The target is a DUF4364 family protein from Eubacteriales bacteria. Its binding site is mostly helical, combining nonpolar side chains with polar and charged ones.

Target sequence: MNEAFTIYKLIILYTLNEIESPLTFGLISDYLTGHEYTNYFNVQNAFAELLDADLIRCSNTYNTAYYEITPAGRETLELFGNTLSREIRQEIDDYLQENNHEIVQRVTLISDYSKNINGEYTATCSLMEKNVPIFELKLSVPDEEDALRICNNWQASSDDLYAAAVKNLLRPTEETE

The starting design, a 79-residue minibinder: NDEDEEEEEEEEEELEELFEELLELASKALERRGIDMSPDELRRPVTLFFKFYGIDPGDNIEVQLEILLESIIRAAERR

Predicted structure:
């Protein structure tokens, strides 16, 4: 068993456990390759092994894959996580804190689209809180360009759209007059 | 392919034998250290060990036992 490869797998589990939100492959891969722990190919292999073992799981949208730790992965981290040195844990914690704004943005606001049964496209935009969607929109549009535009506008528009939904849908029911 | 299926079945049997042997050895070793964990209670930790480390039938069981025991003992001491 390659001891370094075991460390890469623990780093992935630790990072996913600390964030408590689904993350893209790129976020974790950027950390591992950017700190010169390993290369992109080894990161892909570490993810593949963790997926095969059901220690992490993947939630795929049409164009985007998100990853999160499973209960088995948390148990594994609890049992074997002491192999990660305090120095590595601190480095990961510092990285997550330095990138907190970007990480929160990525994991709080999710958008993607897929081709639906009618040959049109369904854009799905979600506002997540602690891995739970608290507000979600689905829009059917005739072409892919429109679906992409909706997804690209979600981040900037989500607060206003959520506020409008609450304002109009939670307002007291009033009688005319 | 019959030959590929037979090789897969043999590997599965070897892994199951390794699993049960490691389980029994770990239970006995923990008992000698005064840690009361039955083989049934050890099934989950050993299952996670196999999943995480990717144990092969050719792996040295004595090395695997040492790693497993160290992890279990450290986890117990932190509680």
């Amino acid at each position: 068993m390659n001891e370094a490869f075991t460390i890469y797998k623990l780093i992935i589990l630790y990072t996913l456990n600390e964030i408590e939100s689904p993350l893209t492959f790129g976020l974790i891969s950027d950390y591992l390759t950017g700190h010169e722990y390993t290369n992109y190919f080894n990161v892909q292999n570490a993810f593949a092994e963790l997926l095969d073992a059901d220690l992490i799981r993947c939630s795929n949208t049409y164009n985007t894959a998100y990853y999160e730790i499973t209960p088995a992965g948390r148990e594994t981290l609890e049992l074997f996580g002491n192999t990660l040195s305090r120095e590595i844990r601190q480095e990961i914690d510092d990285y997550l804190q330095e990138n907190n704004h970007e990480i929160v943005q990525r994991v709080t606001l999710i958008s993607d689209y897929s081709k639906n049964i009618n040959g049109e496209y369904t854009a799905t935009c979600s506002l997540m809180e602690k891995n739970v969607p608290i507000f979600e929109l689905k829009l059917s549009v005739p072409d892919e360009e429109d679906a992409l535009r909706i997804c690209n506008n979600w981040q900037a528009s989500s607060d206003d759209l959520y506020a409008a939904a609450v304002k109009n849908l939670l307002r007291p029911t009033e009688e005319t007059e | 392919n019959d030959e590929d299926e037979e090789e897969e079945e043999e590997e599965e049997e070897e892994l199951e034998e390794l699993f049960e042997e490691l389980l029994e050895l770990a239970s006995k070793a923990l008992e000698r250290r005064g840690i009361d964990m039955s083989p049934d209670e050890l099934r989950r930790p050993v299952t996670l060990f196999f999943k995480f480390y990717g144990i092969d039938p050719g792996d040295n069981i004595e090395v695997q036992l040492e790693i497993l025991l160290e992890s279990i003992i450290r986890a117990a001491e932190r509680r």

In the binder's second helix, Phe52 sits among target Thr6, Lys9, Leu10, Leu13, Leu50, Leu55, Thr76 and Phe80, with a backbone hydrogen bond to Lys9. Binder Arg44 forms a salt bridge with target Glu75, while binder Phe49, Tyr53 and, in the third helix, Ser71 meet target Phe80.

All structures and binding effects here are computed rather than measured. Each variant is made from the best design so far, called the parent.

## Variant 1

Does K51Y/F52L/G54Y leave predicted binding better or worse than the parent's? Worse.

Binder Tyr51 rests against target Ala53 and Leu55, and the new loop tyrosine reaches target Glu49. However, the smaller Leu52 loses target Leu13, Leu50 and Leu55. Any of the replacements could be responsible.

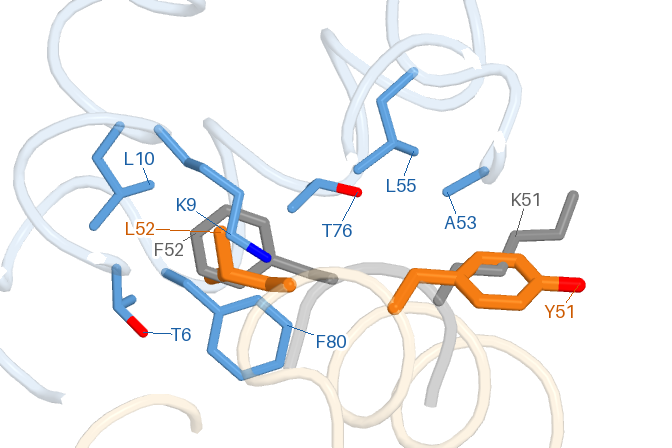
F52L and K51Y (old side chains gray, new orange) near target Lys9, Ala53 and Leu55 (blue). These views use one predicted model apiece and draw its polar contacts as dashes; some don't hold up in repeat predictions, and the text doesn't count them.

## Variant 2

Is R44Y/K51E/Y53F predicted to be a stronger or weaker binder than the parent? Far weaker.

No reliable complex emerges. Tyrosine cannot reproduce binder Arg44's salt bridge, and Glu51 may bring negative charge near target Asp54, so electrostatics is a plausible cause.

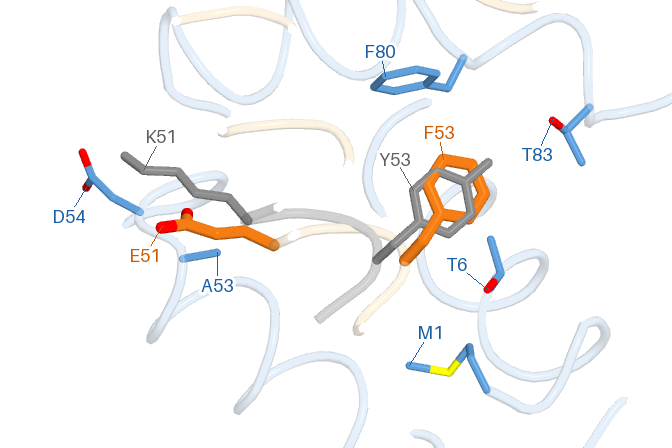
Y53F and K51E with target Met1, Thr6, Ala53, Asp54 and Phe80.

## Variant 3

Is F49D/F52D/R78Q expected to bind worse than the parent? Yes, much worse.

The binder's placement becomes uncertain. Two rings that met target Phe80 become carboxylates, which are probably costly to bury against a nonpolar surface.

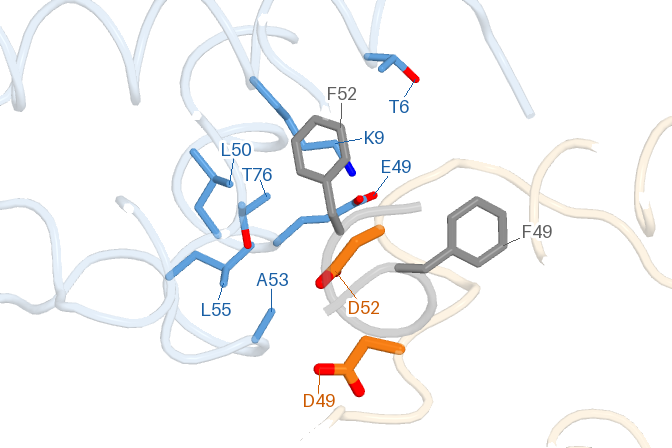
F52D and F49D, laid onto the parent's pose, with target Thr6, Lys9, Leu50 and Leu55.

## Variant 4

Does F52W/Y53H/I55V make modelled binding better or worse than the parent's? Far worse.

No binding geometry can be trusted. Tryptophan may be too bulky for the pocket holding binder Phe52, and histidine may cover target Met1, Thr6 and Phe80 less well than Tyr53 does.

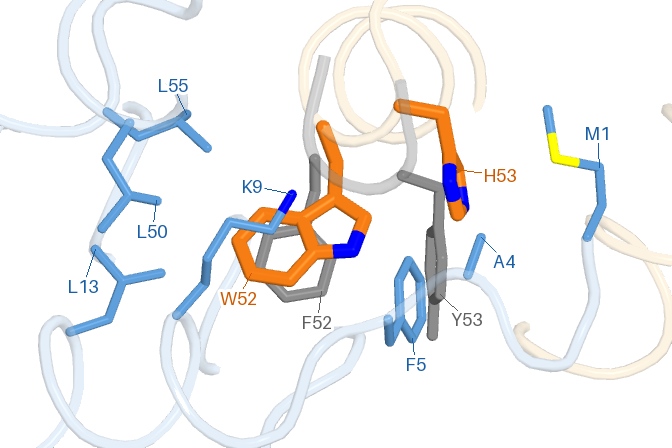
F52W and Y53H with target Met1, Lys9, Leu13 and Leu50.

## Variant 5

Is L48I/F52I/G54S a stronger or weaker binder than the parent in the prediction? Weaker.

In the binder's loop, Ser54 gains hydrogen bonds to target Lys9 and Glu49, while binder Ile48 trades target Ala72 for Thr76 and Phe80. Binder Ile52 keeps only target Lys9, Leu10 and Thr76, suggesting that a side chain branched near the backbone fits this pocket poorly.

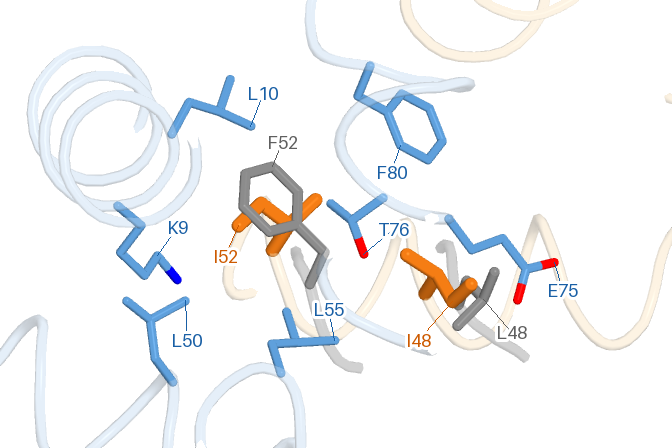
F52I and L48I with target Lys9, Leu10, Glu75 and Thr76.

## Variant 6

Is R44F/F52Y/A75P predicted to bind worse than the parent? Yes, by a wide margin.

Without a dependable complex, chemistry offers three suspects: the salt bridge to target Glu75 is removed, a hydroxyl would enter a largely nonpolar pocket, and proline may disrupt the binder's third helix.

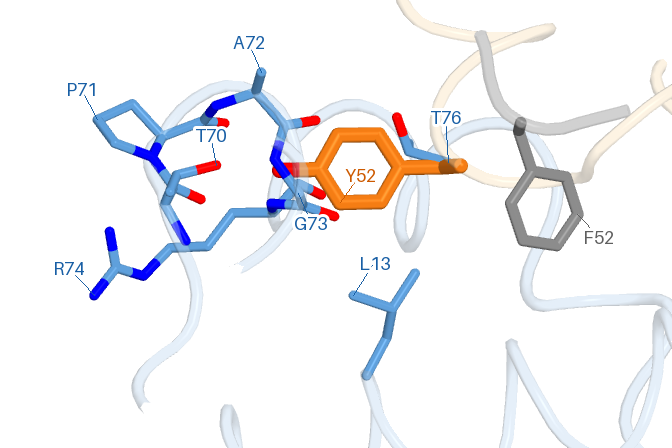
F52Y, laid onto the parent's pose, with target Leu13, Ala72 and Thr76.

## Variant 7

Does F49Y/Y53T/A75N leave computed binding better or worse than the parent's? Worse.

Binder Tyr49 still meets target Phe80, and binder Asn75 hydrogen-bonds to the backbone of target Leu79. The short Thr53, though, gives up tyrosine's packing against target Met1, Thr6 and Phe80, which may outweigh that gain.

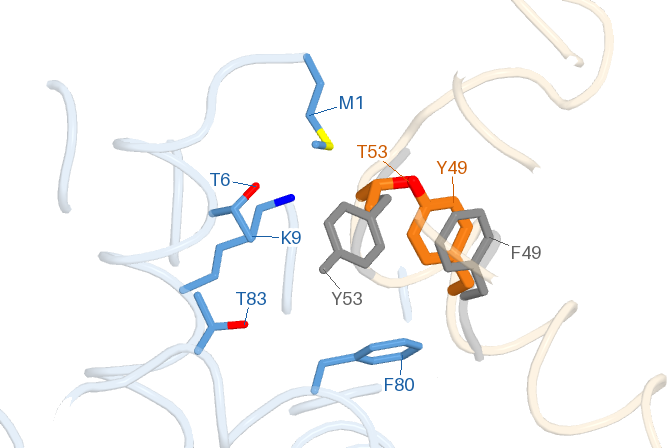
Y53T and F49Y with target Met1, Thr6 and Phe80.

## Variant 8

Is F52L/S71N/R74I expected to bind more strongly or more weakly than the parent? More strongly, and it becomes the parent.

Binder Leu52 reaches less of the pocket but keeps the backbone hydrogen bond. In the third helix, Asn71 adds a hydrogen bond to target Thr83, and Ile74 settles against target Asn82, which arginine only grazed. Since F52L also appears in the losing variant 1, these third-helix gains may make the difference, though neither is isolated.

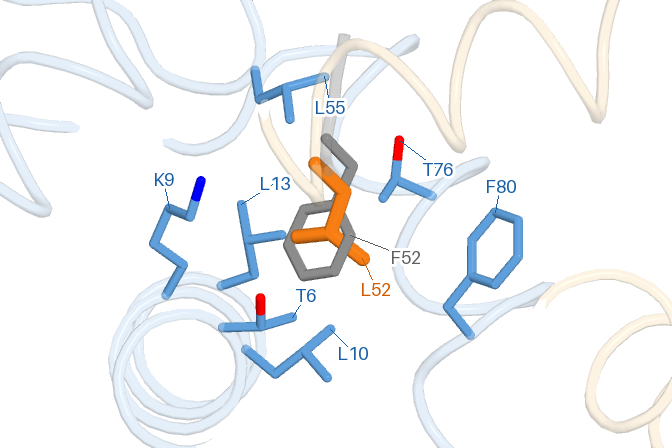
F52L with target Thr6, Lys9, Leu10, Thr76 and Phe80.

## Variant 9

Is I55E/I67T/L68Y modelled as binding worse than the parent? Yes, far worse.

Binder Tyr68 extends to target Thr83, but binder Thr67 loses target Met1, and Glu55 finds no lasting partner. Binder Tyr53 and Ile74 also release target Thr6 and Asn82, respectively. Making two isoleucines polar may remove nonpolar support around the methionine or unsettle the binder's fold.

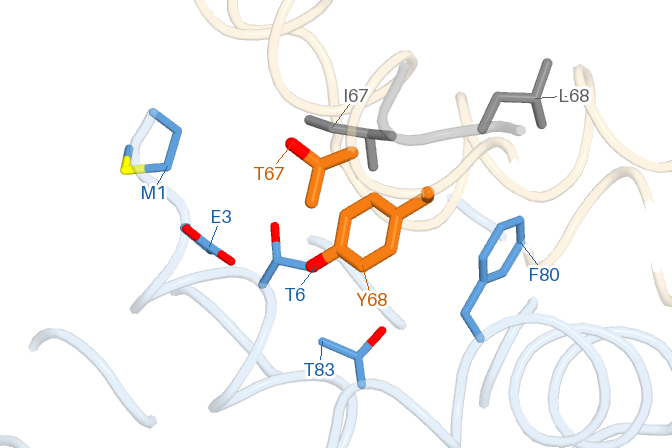
L68Y and I67T with target Met1, Phe80 and Thr83.

## Variant 10

Does R44H/L52I/Y53L make predicted binding better or worse than the parent's? Much worse.

The variant cannot be placed reliably. Histidine, shorter and mostly neutral, is probably a poor partner for target Glu75, and the pocket residue and its aromatic neighbour change shape at the same time.

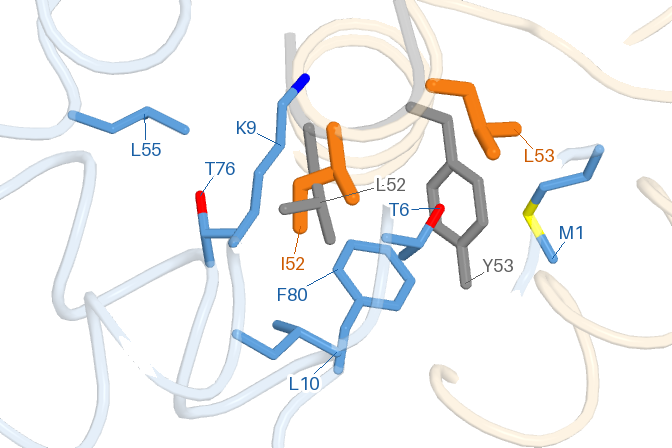
L52I and Y53L with target Met1, Thr6, Leu10 and Phe80.

## Variant 11

Is L68F/N71M/A75V computed to be a stronger or weaker binder than the parent? Weaker.

Binder Phe68 and Met71 both stay on target Phe80, but the hydrogen bond to target Thr83 disappears. Binder Val75 makes no steady contact, and Ile74 leaves target Asn82, suggesting a less well seated third helix.

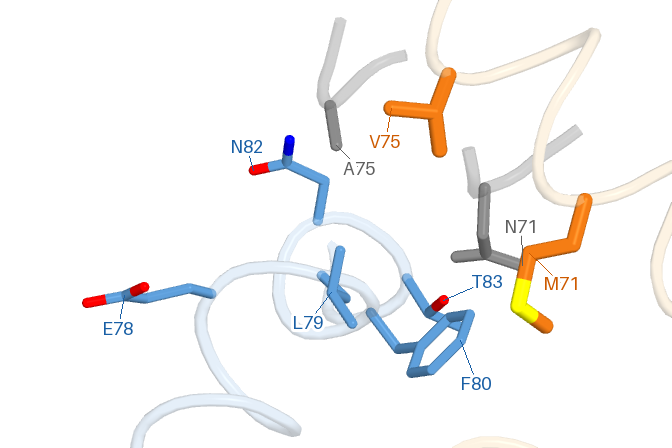
N71M and A75V with target Leu79, Phe80, Asn82 and Thr83.

## Variant 12

Is L52F/N71G/R78Q predicted to bind worse than the parent? No, it is about equivalent, and the parent stays.

Binder Phe52 regains target Leu13, Leu50 and Leu55, while the other two replacements give up hydrogen bonds to target Thr83 and Asn82. Fuller pocket packing may offset the third helix's losses.

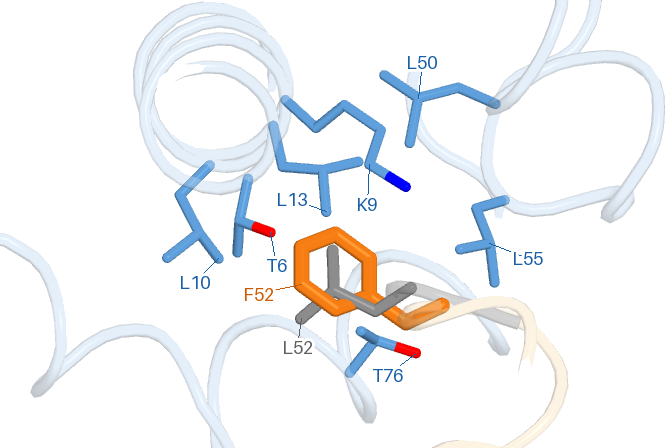
L52F with target Leu10, Leu13, Leu50 and Leu55.

## Variant 13

Does L52D/Y53L/N71Y leave expected binding better or worse than the parent's? Far worse.

No convincing bound arrangement is found. A charge in the leucine-lined pocket is a likely cause, although the binder also loses the Tyr53 ring and the asparagine that bonds to target Thr83.

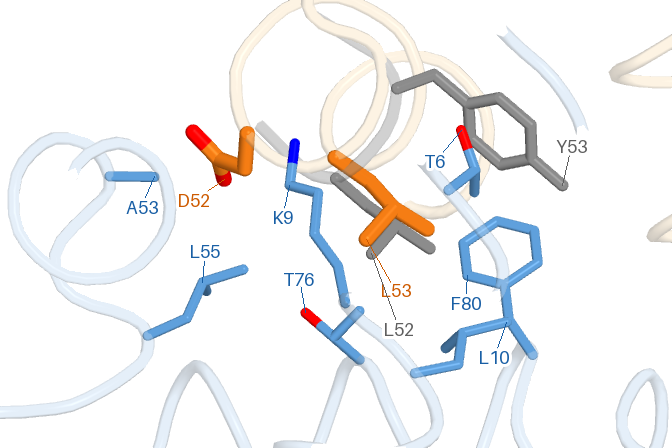
Y53L and L52D with target Thr6, Lys9, Leu10 and Phe80.

## Variant 14

Is L48T/F49M/Y53W modelled as a stronger or weaker binder than the parent? Much weaker.

The complex is too uncertain for contacts to explain this. In the binder's second helix, threonine offers less nonpolar surface than Leu48, and tryptophan may crowd target Met1 and Thr6.

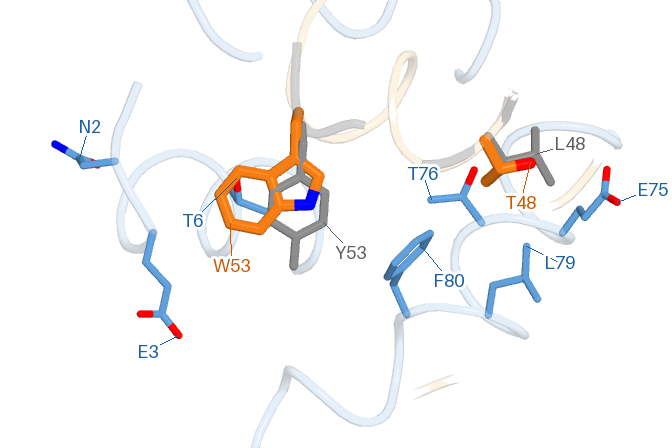
L48T and Y53W with target Thr6, Glu75, Leu79 and Phe80.

## Variant 15

Is Y53F/I55V/V63A expected to bind worse than the parent? Yes, it is worse.

Binder Phe53 retains target Met1 and Thr6, and binder Val55 now rests on that methionine, but binder Leu68 loses target Phe80. These shifts do not clearly explain the result. The missing hydroxyl or looser packing within the binder could contribute.

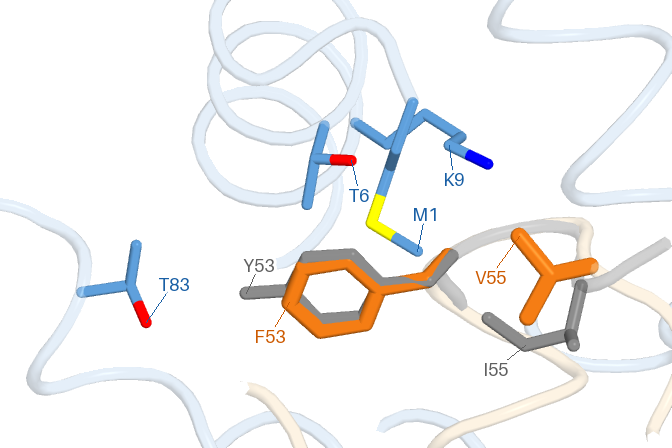
Y53F and I55V with target Met1, Thr6 and Lys9.

## Variant 16

Does F49N/Q64H/A75V make computed binding better or worse than the parent's? Better, and all three replacements carry forward.

Binder Asn49 keeps contact with target Phe80, His64 lies against target Met1, and Val75 meets target Leu79. Binder Tyr53 and Ile67 also join in on Phe80, and binder Val63 on Met1. The gain may reflect this collective fit, since A75V also occurs in the losing variant 11.

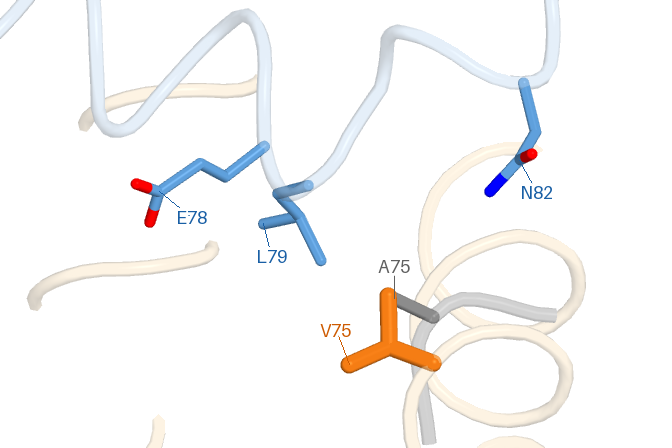
A75V with target Glu78, Leu79 and Asn82.

## Variant 17

Is L52I/I72V/R78Y predicted to be a stronger or weaker binder than the parent? Far weaker.

Its position on the target is unresolved. Isoleucine at binder position 52 again accompanies a loss, consistent with a shape mismatch, but removing the arginine that bonds to target Asn82 may also matter.

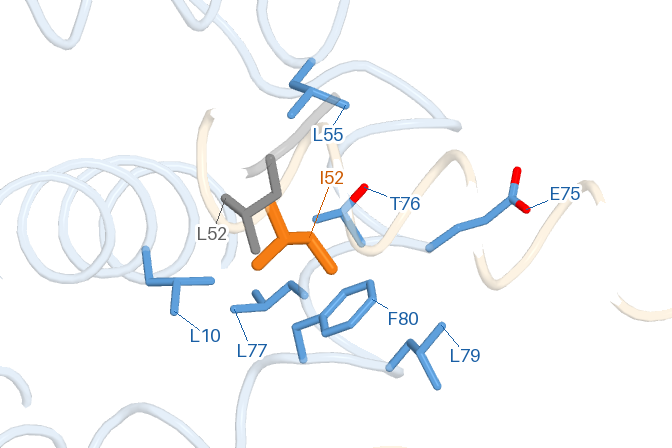
L52I, laid onto the parent's pose, with target Leu10, Leu55, Thr76 and Phe80.

## Variant 18

Is P45A/G54A/R78Q computed to bind worse than the parent? No, it is better, and it is kept.

Binder Gln78 preserves the hydrogen bond to target Asn82. Both new alanines only brush the target, whereas binder Pro45 leaned on target Leu79, so contacts do not explain the gain. Removing proline from a helix and glycine from a loop may steady the binder.

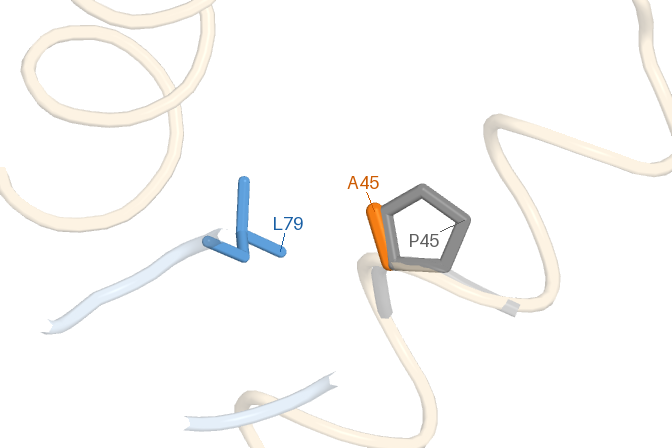
P45A with target Leu79.

## What the target wants

Variant 18 is the overall best, with far better predicted binding than the start. It combines F52L/S71N/R74I, F49N/Q64H/A75V and P45A/G54A/R78Q.

Final sequence: NDEDEEEEEEEEEELEELFEELLELASKALERRGIDMSPDELRRAVTLNFKLYAIDPGDNIEVHLEILLENIIIVAEQR

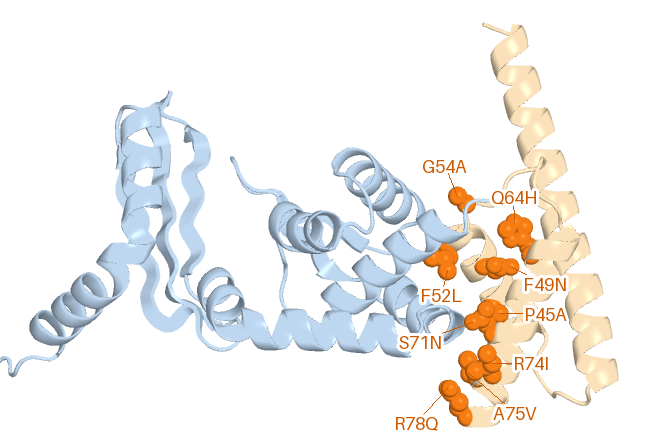
The final complex, with the target pale blue, the binder pale orange and side chains differing from the start as orange spheres.

Because replacements always come in groups, individual preferences are inferences. In the binder's second helix, the predictions favor leucine or phenylalanine at 52, occupying the pocket by target Leu10 and Thr76 with a backbone hydrogen bond to target Lys9. They also favor keeping Tyr53 against target Thr6 and Phe80, and Arg44 paired with target Glu75. Binder Leu48 and Lys51 add flanking contacts, while position 49 need not be aromatic.

In the third helix, the predictions favor aliphatic side chains at 67 and 68 against target Phe80, at 74 against target Asn82, and a small one at 75 against target Leu79. Asparagine suits binder position 71, and a hydrogen-bonding partner for target Asn82 suits 78.

The predictions disfavor variants with aspartate, isoleucine, tyrosine or tryptophan at binder position 52, those replacing Arg44 or Tyr53, and those putting polar side chains at 55 and 67 or proline in the third helix.